# Replacements in an antibody Fv against a Haloarcula output domain protein

The target was a halobacterial output domain-containing protein from Haloarcula, or possibly one domain of it: MSKSNRRSTDGGSSPPMNVTRKQFDWSETRPSAAVTEHISAITGREQTAFAPLYETIDPEALDSLIDSSDRSTPVSISFEYAGHSVTVRSDGELVVKAPSASIGR

The starting binder was an antibody Fv with these heavy and light chains: VH: QVQLQQWGAGLLKPSETLSLTCAVYGGSFSGRSYSWIRQPPGKGLEWIGEIDDGGSTNYNPSLKSRVTMSVDTSKNQFSLKVSSVTAADTAVYFCALAYEESVVLTVWGKGTTVTVSS VL: QSVLTQPPSASGTPGQRVSISCSGSSSKISRAMVWWYQQLPGTAPKLLIFGNDLRPSGVPDRFSGSKSGTSASLAISGLRSEDEADYYCAAEDGSSEGEVFGTGTKVTVL

In silico complex, binder last:
């Protein structure tokens, strides 16, 4: 898995790839599929290079929790997967952060 | 911000061993994958191989028999050796830092020109 | 080894849109992520696009990537003289699990 350390410099700017955000339409893409697809996108590795998502979090449970939040109350689900910190938001945003050991957070 | 500085001998005779070193500044060496890439004059990019901070390597199969990479974590450095060089090894050699342990190269060294005399 | 084929050159006048294709010789590329490097004259490459269509911070939004089937594409809208460079696609090589680069495209601004 990847290892990196990127601290902010003068002026508080963020490194370009240690945090990525992508907007999805959960009615078109399942959150569980979006997680594995996005990790593959940022690493350039095929999805088969990573342990199945099920070993970390029940994909059906993740999808159901996000689907049940189509009411006005926002939901955010966070977990560690493939060495990354993953946050799925009911508003469509997927946030993935590089491993904490490589970035001092 | 992470920066890479590279050095090594730029002029070689056939049969000699090319040896280059790359140092990492402004970030942790730990937890990264590091690559070497070369570009012959007027030609495209060719991936040589990668090494992680634990010394695990993965080489381009076409070069594997002549390539050795190593890492020195105490100095935040990684190195490339290419044995038995010929004129075909003449190129600009770049070191590069991957996003984590991926193959996506996010930071590149400035390059070292290596010429193998005929 | 897998080969990623690009046109050797592409050109346009300032303000035009230029597209560069990247195609693989195997079905592997249809399932692989593609990324792009820009190499300005006399300099090292720099990452321009990753994950088919994502831009690193600092890359202008006139650079866009896409992928369809066995082909990926880089588009430069609003072409500017500073875009004159060599562009390389890249992907994971399925056999070695290392990196493979495209053959490269020289973009000329007329």
């Amino acid at each position: 898995m990847s290892k990196s350390n990127r601290r902010s410099t003068d002026g508080g700017s963020s490194p370009p790839m240690n945090v990525t955000r992508k907007q999805f339409d959960w009615s078109e893409t399942r959150p569980s599929a979006a997680v594995t697809e996005h990790i593959s996108a940022i690493t350039g590795r095929e999805q088969t290079a990573f342990a199945p998502l099920y070993e970390t979090i029940d994909p059906e449970a993740l999808d159901s929790l996000i689907d049940s939040s189509d009411r006005s109350t926002p939901v955010s689900i966070s977990f560690e997967y493939a060495g990354h910190s993953v946050t799925v938001r009911s508003d469509g945003e997927l946030v993935v952060k590089a491993p904490s050991a490589s970035i001092g957070r | 911000q992470v920066q890479l500085q590279q050095w090594g001998a730029g002029l070689l005779k056939p049969s000699e061993t090319l040896s280059l070193t790359c140092a990492v500044y402004g970030g942790s060496f730990s937890g990264r994958s590091y690559s070497w890439i070369r570009q012959p004059p007027g030609k495209g990019l060719e991936w040589i191989g990668e090494i992680d901070d634990g010394g695990s390597t993965n080489y381009n199969p076409s070069l594997k028999s002549r390539v050795t990479m190593s890492v020195d974590t105490s100095k935040n450095q990684f190195s490339l050796k290419v044995s038995s060089v010929t004129a075909a090894d003449t190129a600009v050699y770049f070191c590069a830092l991957a996003y984590e342990e991926s193959v996506v190269l996010t930071v590149w060294g400035k390059g070292t020109t290596v010429t193998v005399s005929s | 080894q897998s080969v990623l084929t690009q046109p050797p050159s592409a050109s346009g006048t300032p303000g035009q849109r230029v597209s560069i294709s990247c195609s693989g010789s195997s079905s592997k590329i249809s399932r692989a992520m593609v990324w792009w490097y820009q190499q300005l004259p006399g300099t090292a490459p720099k990452l321009l696009i990753f994950g088919n269509d994502l831009r690193p911070s600092g890359v202008p939004d006139r650079f866009s990537g896409s992928k369809s089937g066995t082909s990926a594409s880089l588009a430069i809208s609003g072409l500017r003289s500073e875009d004159e460079a060599d562009y390389y696609c890249a992907a994971e090589d399925g056999s070695s699990e290392g990196e493979v680069f495209g053959t490269g495209t020289k973009v000329t601004v007329l």

Residues are numbered sequentially along each chain, without an antibody numbering scheme. All structures and binding effects described here were inferred by computation, and none was observed experimentally.

The site centered on the end of a target helix, S40 to T43, and the loop leaving it through G44, R45 and E46. Target M17, in another loop, and the strand residues T20 and H84 lay alongside. In the starting model, heavy CDR-H3 covered target M17, I42 and T43, while light M33, W35, F50 and G51 lined the helix end and its turn. Target R45 formed salt bridges with heavy E50 and light E92. Each variant was made from the working design, the best up to that point, and compared with it.

1. Heavy L97E put an acid at the base of CDR-H3, where the leucine had no persistent contact with the target. The ranking was essentially unchanged, and the starting design was retained. Although the pose shifted, the glutamate found no steady partner either, which probably explains the indifference.

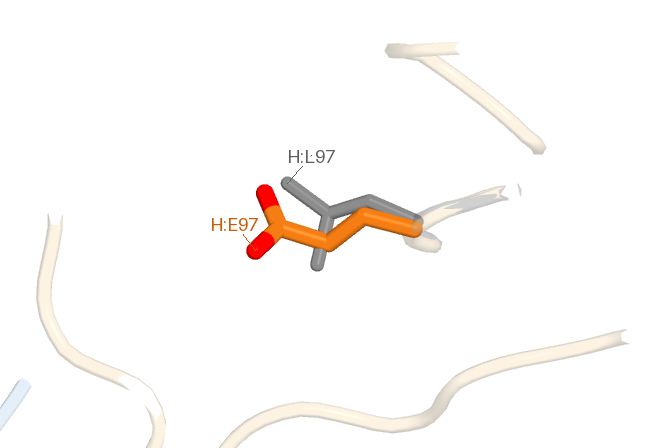
Heavy L97E, with the old binder laid onto the new pose, shows the old side chain in gray and the new in orange, while target residues, blue in close-ups, are too distant to be drawn. Dashes in these pictures mark polar contacts in a single prediction; the text goes by what most predictions agree on, which may be fewer bonds.

2. Light G51A added a methyl group to a CDR-L2 glycine whose backbone was hydrogen-bonded to that of target A41. The calculation disfavored it, and glycine stayed. No reliable pose emerged. A bond between backbones brings two chains very close, so there may have been little room for a side chain.

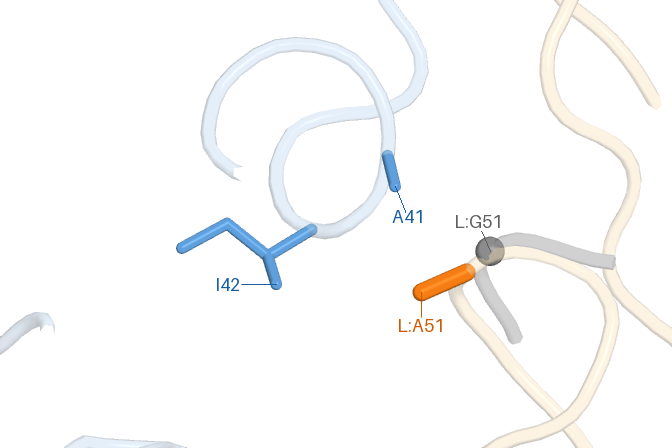
Light G51A is shown with target A41 and I42.

3. Heavy S102K + light F50M altered both chains. The serine had rested against target T43 and hydrogen-bonded to its backbone, while the phenylalanine, a framework residue, lay across target M17, T20 and I42. This variant ranked far lower and was dropped. It could not be placed with confidence. Losing either a compact hydrogen-bonding group or a broad aromatic surface could have been costly, but the pair did not separate them.

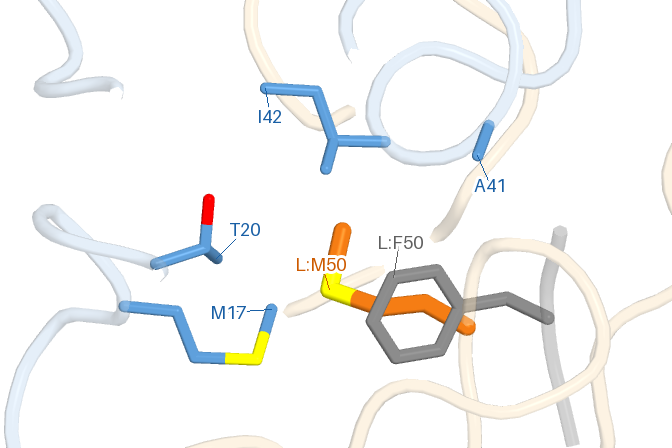
Light F50M is shown with target M17, T20, A41 and I42.

4. Heavy V103Y enlarged a CDR-H3 residue that only grazed target T43, G44 and R45. The replacement was computed to be strongly unfavorable, so valine remained. The docking became uncertain. Sparse contacts need not mean spare room, and a tyrosine ring may simply have been too large beside this turn.

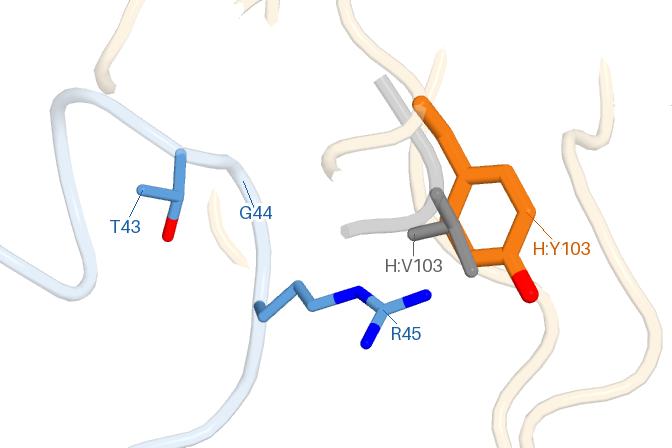
Heavy V103Y appears beside target T43, G44 and R45.

5. Heavy Y99H + heavy S102D replaced a tyrosine that lay against target M17, I42, T43 and H84 and hydrogen-bonded to the histidine, along with the serine bonded to the target T43 backbone. The pair ranked lower and was set aside. No trustworthy complex was obtained. Histidine offers less nonpolar surface, and ionized aspartate cannot donate a hydrogen bond as serine can, so either might have contributed.

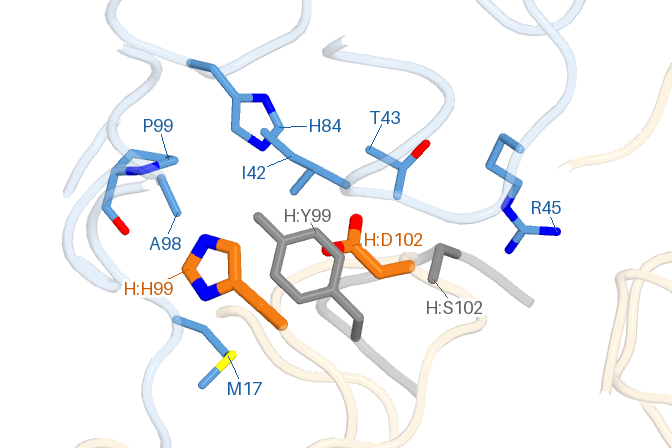
Heavy Y99H + heavy S102D is shown with target residues including M17, I42, T43 and H84.

6. Light G51D placed a carboxylate at the glycine bonded to the backbone of target A41. It was strongly disfavored by the calculation and was not kept. The model settled on no dependable arrangement. Beyond the crowding suspected for alanine, a negative charge would probably sit poorly near the carbonyls at the end of a helix.

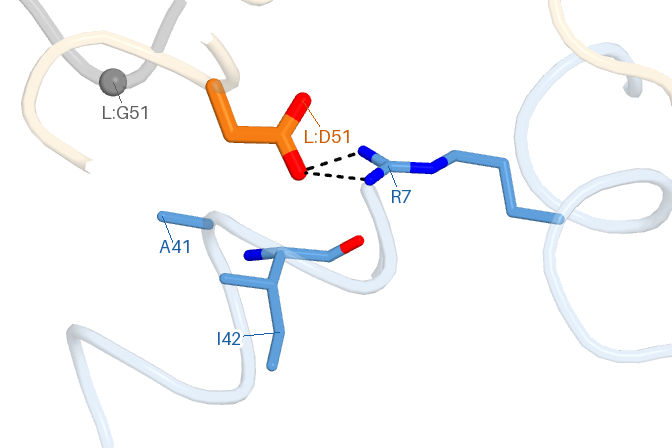
Light G51D is drawn with target R7, A41 and I42.

7. Heavy S28T + heavy G31E changed two CDR-H1 residues, neither in steady contact with the target. The variant ranked about level with the working design, which stood. In a shifted pose the threonine brushed target A101, and the glutamate remained unengaged. The salt bridge from heavy E50 to target R45 disappeared, but so did a close approach of like charges between light E92 and target E46, and these effects may have offset each other.

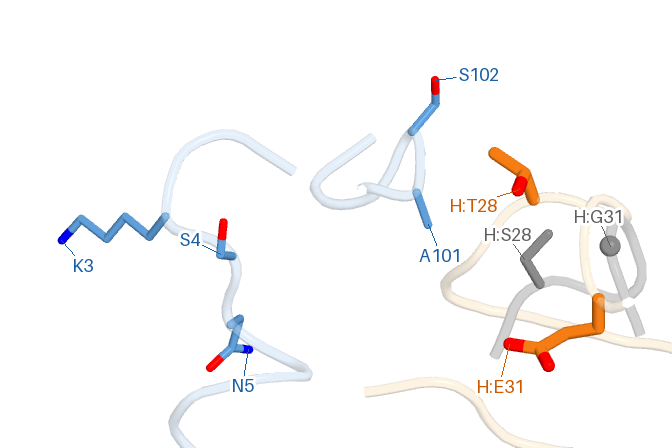
Heavy S28T + heavy G31E is shown with target K3, S4, N5, A101 and S102.

8. Light L54I moved the branch point of a CDR-L2 side chain in marginal contact with target H38 and A41. The calculation had no clear preference, and leucine was retained. Isoleucine skimmed the same residues, while a shift in pose brought heavy V103 against target G44. So loose a contact apparently did not discriminate between the isomers.

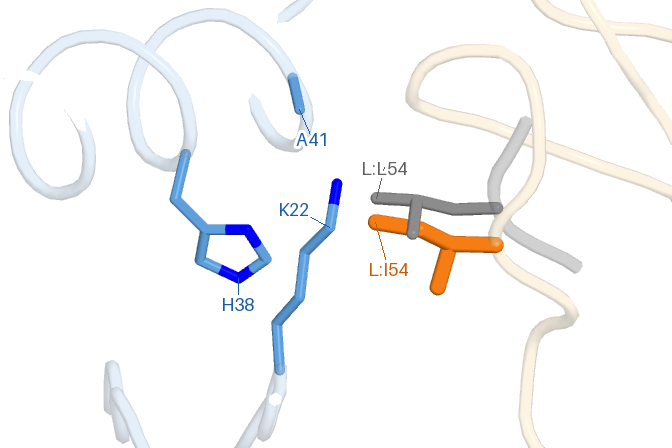
Light L54I appears with target K22, H38 and A41.

9. Light G51L introduced a bulky hydrophobic group where the glycine backbone met target A41. It ranked far lower, leaving the working design as it was, and yielded no credible pose. With alanine unfavorable and both aspartate and leucine more so, size seemed a better common explanation than charge. The loop might also have needed a backbone conformation that only glycine adopts easily.

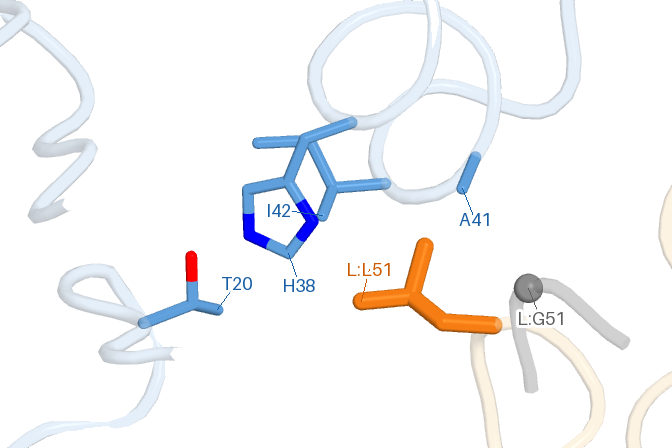
Light G51L is shown with target T20, H38, A41 and I42.

10. Heavy S102T added a methyl group to the serine that sat against target T43 and bonded to its backbone. The result was computed to be strongly unfavorable, and serine stayed. The binder's position was no longer well defined. Since threonine keeps the hydroxyl, the likely difficulty was its branch, which could crowd the helix end or turn the hydroxyl away.

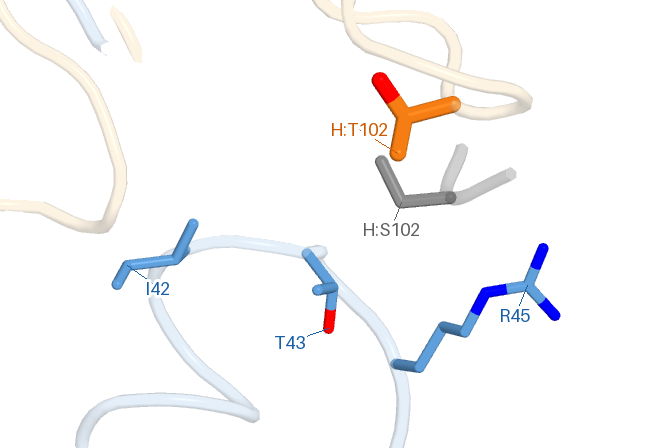
Heavy S102T is drawn beside target I42, T43 and R45.

11. Heavy E101F exchanged an acid for an aromatic ring at a CDR-H3 position that had engaged target R45 through a backbone hydrogen bond. The calculation favored it, and it became the working design. That bond survived, and the ring settled against target A82, G83, H84 and P99. As the pose adjusted, heavy V103 gained a backbone-to-backbone bond with target T43 and contact with G44, and heavy S28 met target A101. Heavy E50 lost its salt bridge, and heavy Y99 lost its contact with target I42 and its bond to H84. The new packing and backbone pairing presumably outweighed those losses.

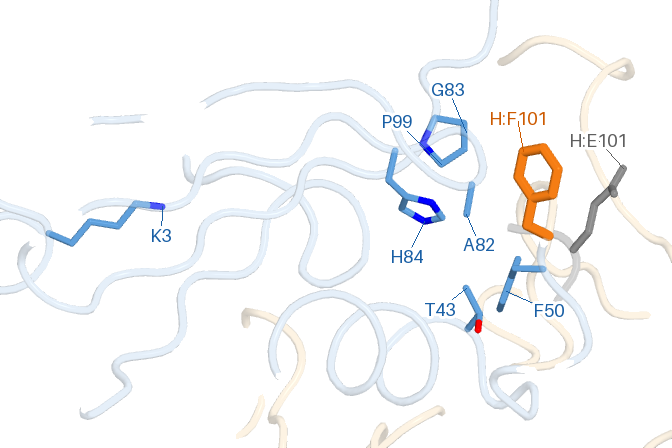
Heavy E101F is shown with target residues including A82, G83, H84 and P99.

12. Heavy S102H put an imidazole in place of the hydroxyl at the target T43 backbone. This variant ranked far below the new working design and was discarded. Its pose could not be assigned reliably. Histidine can form hydrogen bonds, as threonine can, so both results suggested a space that fitted little more than serine. The earlier pairs containing lysine and aspartate were consistent with that reading.

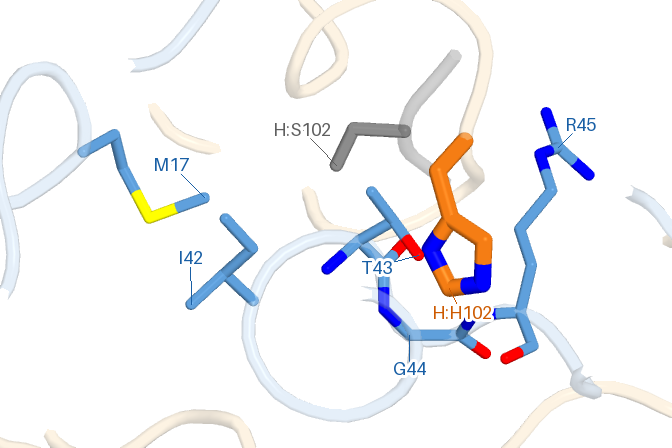
Heavy S102H, laid onto the earlier design's pose, is shown with target M17 and I42 through R45.

13. Heavy V104I lengthened a CDR-H3 side chain that by then made only glancing contact with target M17, I42, T43 and G44. It was computed to be favorable and was carried forward. Isoleucine sat against target T43 and G44, although the accompanying shift cost heavy S28 its contact with target A101. The extra carbon probably filled a small gap over the helix end.

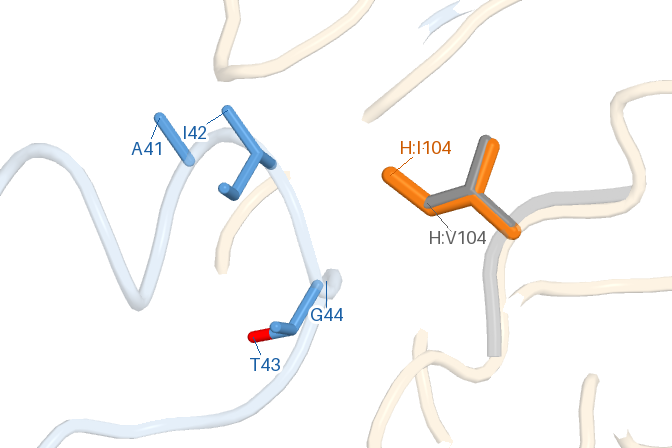
Heavy V104I, with the old binder laid onto the new pose, is shown with target A41 through G44.

14. Heavy T106K brought a long, charged side chain to a CDR-H3 position that lightly touched target S14 and M17. The variant ranked lower, so threonine was kept. In the shifted pose lysine actually made fuller contact with target M17, and the contacts therefore did not explain the result. Partial burial of its charge was one possibility.

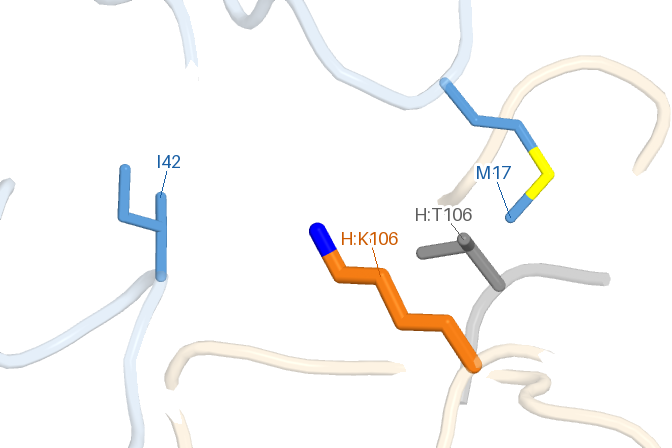
Heavy T106K appears with target M17 and I42.

15. Heavy I104Q + light R31K replaced the isoleucine lying over target T43 and G44 and a CDR-L1 arginine then salt-bridged to target E46. The pair was disfavored and went no further. The pose moved, with glutamine preserving the packing and adding hydrogen bonds to the backbone of target A41 and I42. Lysine scarcely reached target E46, whose backbone gained a bond from light E92. The lost salt bridge or the cost of stripping water from an amide may have exceeded these gains, but neither replacement was tested alone.

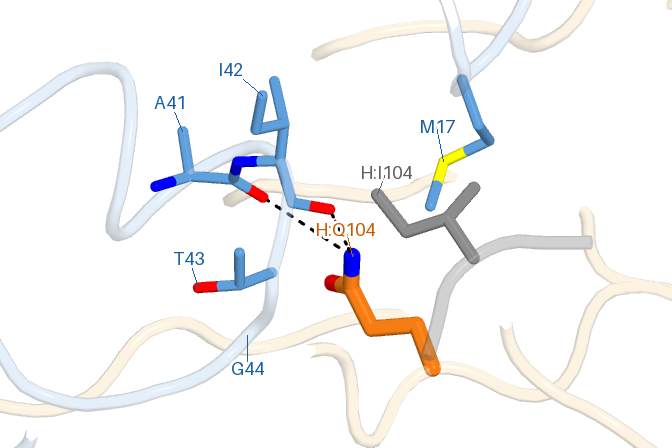
Heavy I104Q is shown with target M17 and A41 through G44.

16. Heavy V103I + heavy I104W enlarged adjacent residues. The valine had paired its backbone with target T43 and leaned on G44 and R45, while the isoleucine covered target T43 and G44. The calculation strongly disfavored the combination, and neither replacement was retained. There was no convincing pose to inspect. Overfilling seemed likely, and although tryptophan was the larger change, its share could not be isolated.

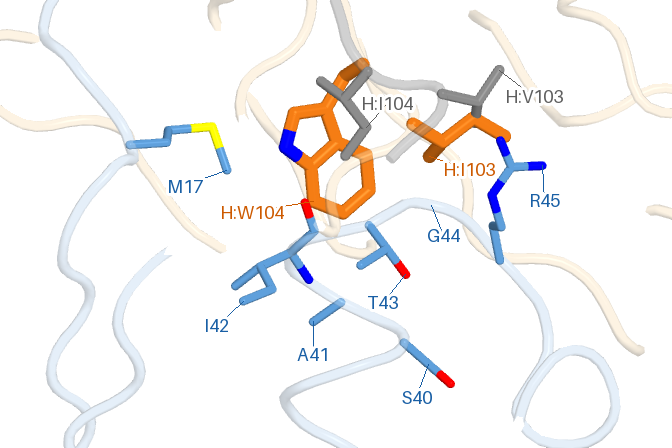
Heavy V103I + heavy I104W, laid onto the earlier design's pose, is shown with target M17 and S40 through R45.

17. Heavy F101D substituted a short acid for the phenylalanine that contacted target G83, H84 and P99 and made a backbone bond to target R45. It ranked lower, and phenylalanine stayed. Aspartate preserved only the backbone bond. In the altered pose heavy Y99 regained contact with target M17 and I42 and its bond to H84, apparently without making up the difference. Both acids tried here thus ranked below phenylalanine, pointing to the value of the ring's packing.

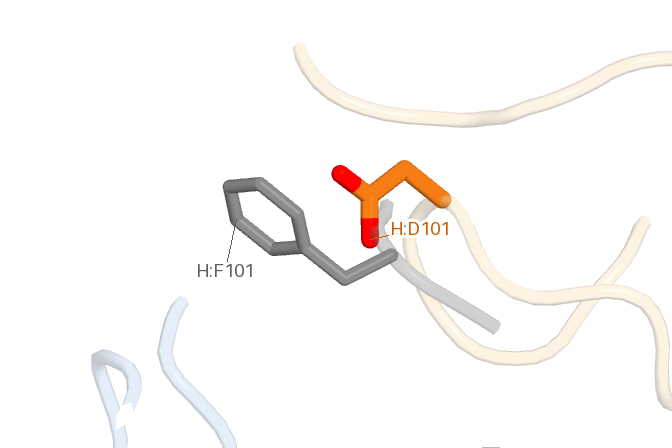
Heavy F101D is shown with the old binder laid onto the new pose and no target residue near enough to draw.

18. Heavy R32Y + light E97G changed a CDR-H1 arginine with no steady target contact and a CDR-L3 glutamate that by then only brushed target R45. The pair ranked far higher and became the working design. Tyrosine lay against target P15, and glycine made a backbone hydrogen bond to target R45. With the shift in pose, heavy V2 and L97 also closed around target P15 and heavy Y99 bonded to its backbone, while heavy F101 lost contact with target H84. Aromatic rings suit proline, and glycine may have freed the light loop to meet the arginine, but the gain could be credited only to the pair.

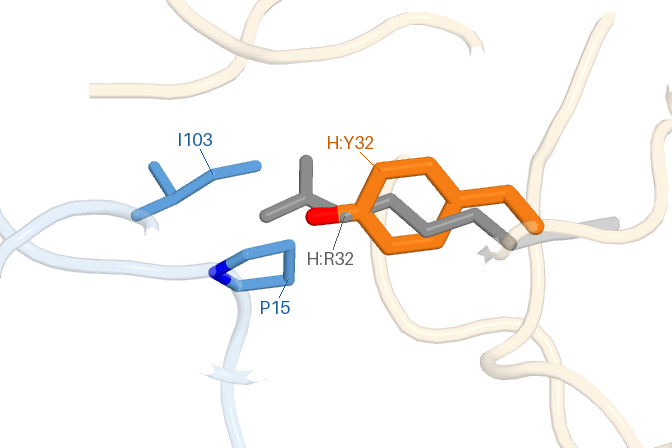
Heavy R32Y is shown with target P15 and I103.

The best design overall carried heavy R32Y + heavy E101F + heavy V104I + light E97G. It ranked far higher than the start, and its interface was predicted with confidence.

Its sequences were: VH: QVQLQQWGAGLLKPSETLSLTCAVYGGSFSGYSYSWIRQPPGKGLEWIGEIDDGGSTNYNPSLKSRVTMSVDTSKNQFSLKVSSVTAADTAVYFCALAYEFSVILTVWGKGTTVTVSS VL: QSVLTQPPSASGTPGQRVSISCSGSSSKISRAMVWWYQQLPGTAPKLLIFGNDLRPSGVPDRFSGSKSGTSASLAISGLRSEDEADYYCAAEDGSSGGEVFGTGTKVTVL

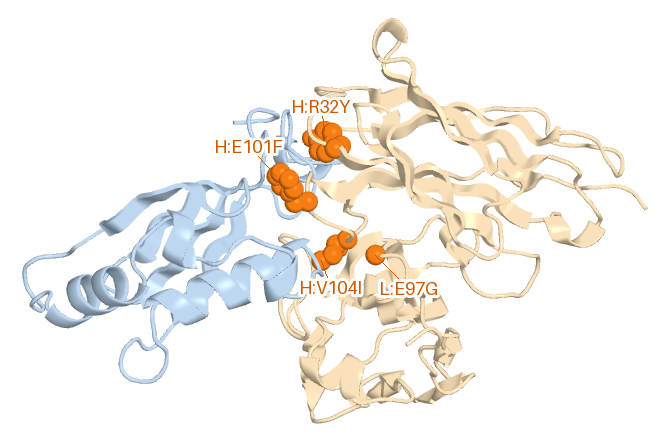
The whole final complex is shown with the target in pale blue, the binder in pale orange and the side chains that differ from the start as orange spheres.

Against this target, the predictions favor a close fit to the backbone from A41 to G44, with glycine at light 51 and serine at heavy 102. Beside them they favor moderate aliphatic side chains, valine at heavy 103 and isoleucine at heavy 104. Light M33, W35 and F50 completed this surface in the model, although their individual contributions were not isolated.

Around that center, the predictions favor aromatic rings, most clearly phenylalanine at heavy 101 against target G83 and P99. The best model also enclosed target P15 with heavy Y32, V2, L97, Y99 and V107, and held target R45 through a salt bridge from light E92 and backbone bonds from heavy F101 and light G97. Heavy Y32 and light G97 are supported only in combination.

The calculations argue against a side chain at light 51, anything larger than serine at heavy 102, an acid at heavy 101, lysine at heavy 106, and a large ring at heavy 103 or, less certainly, heavy 104. Extra hydrogen bonds alone did not ensure a higher rank. The favored pattern is to stay small where the backbones meet and add nonpolar surface where the target has room for it.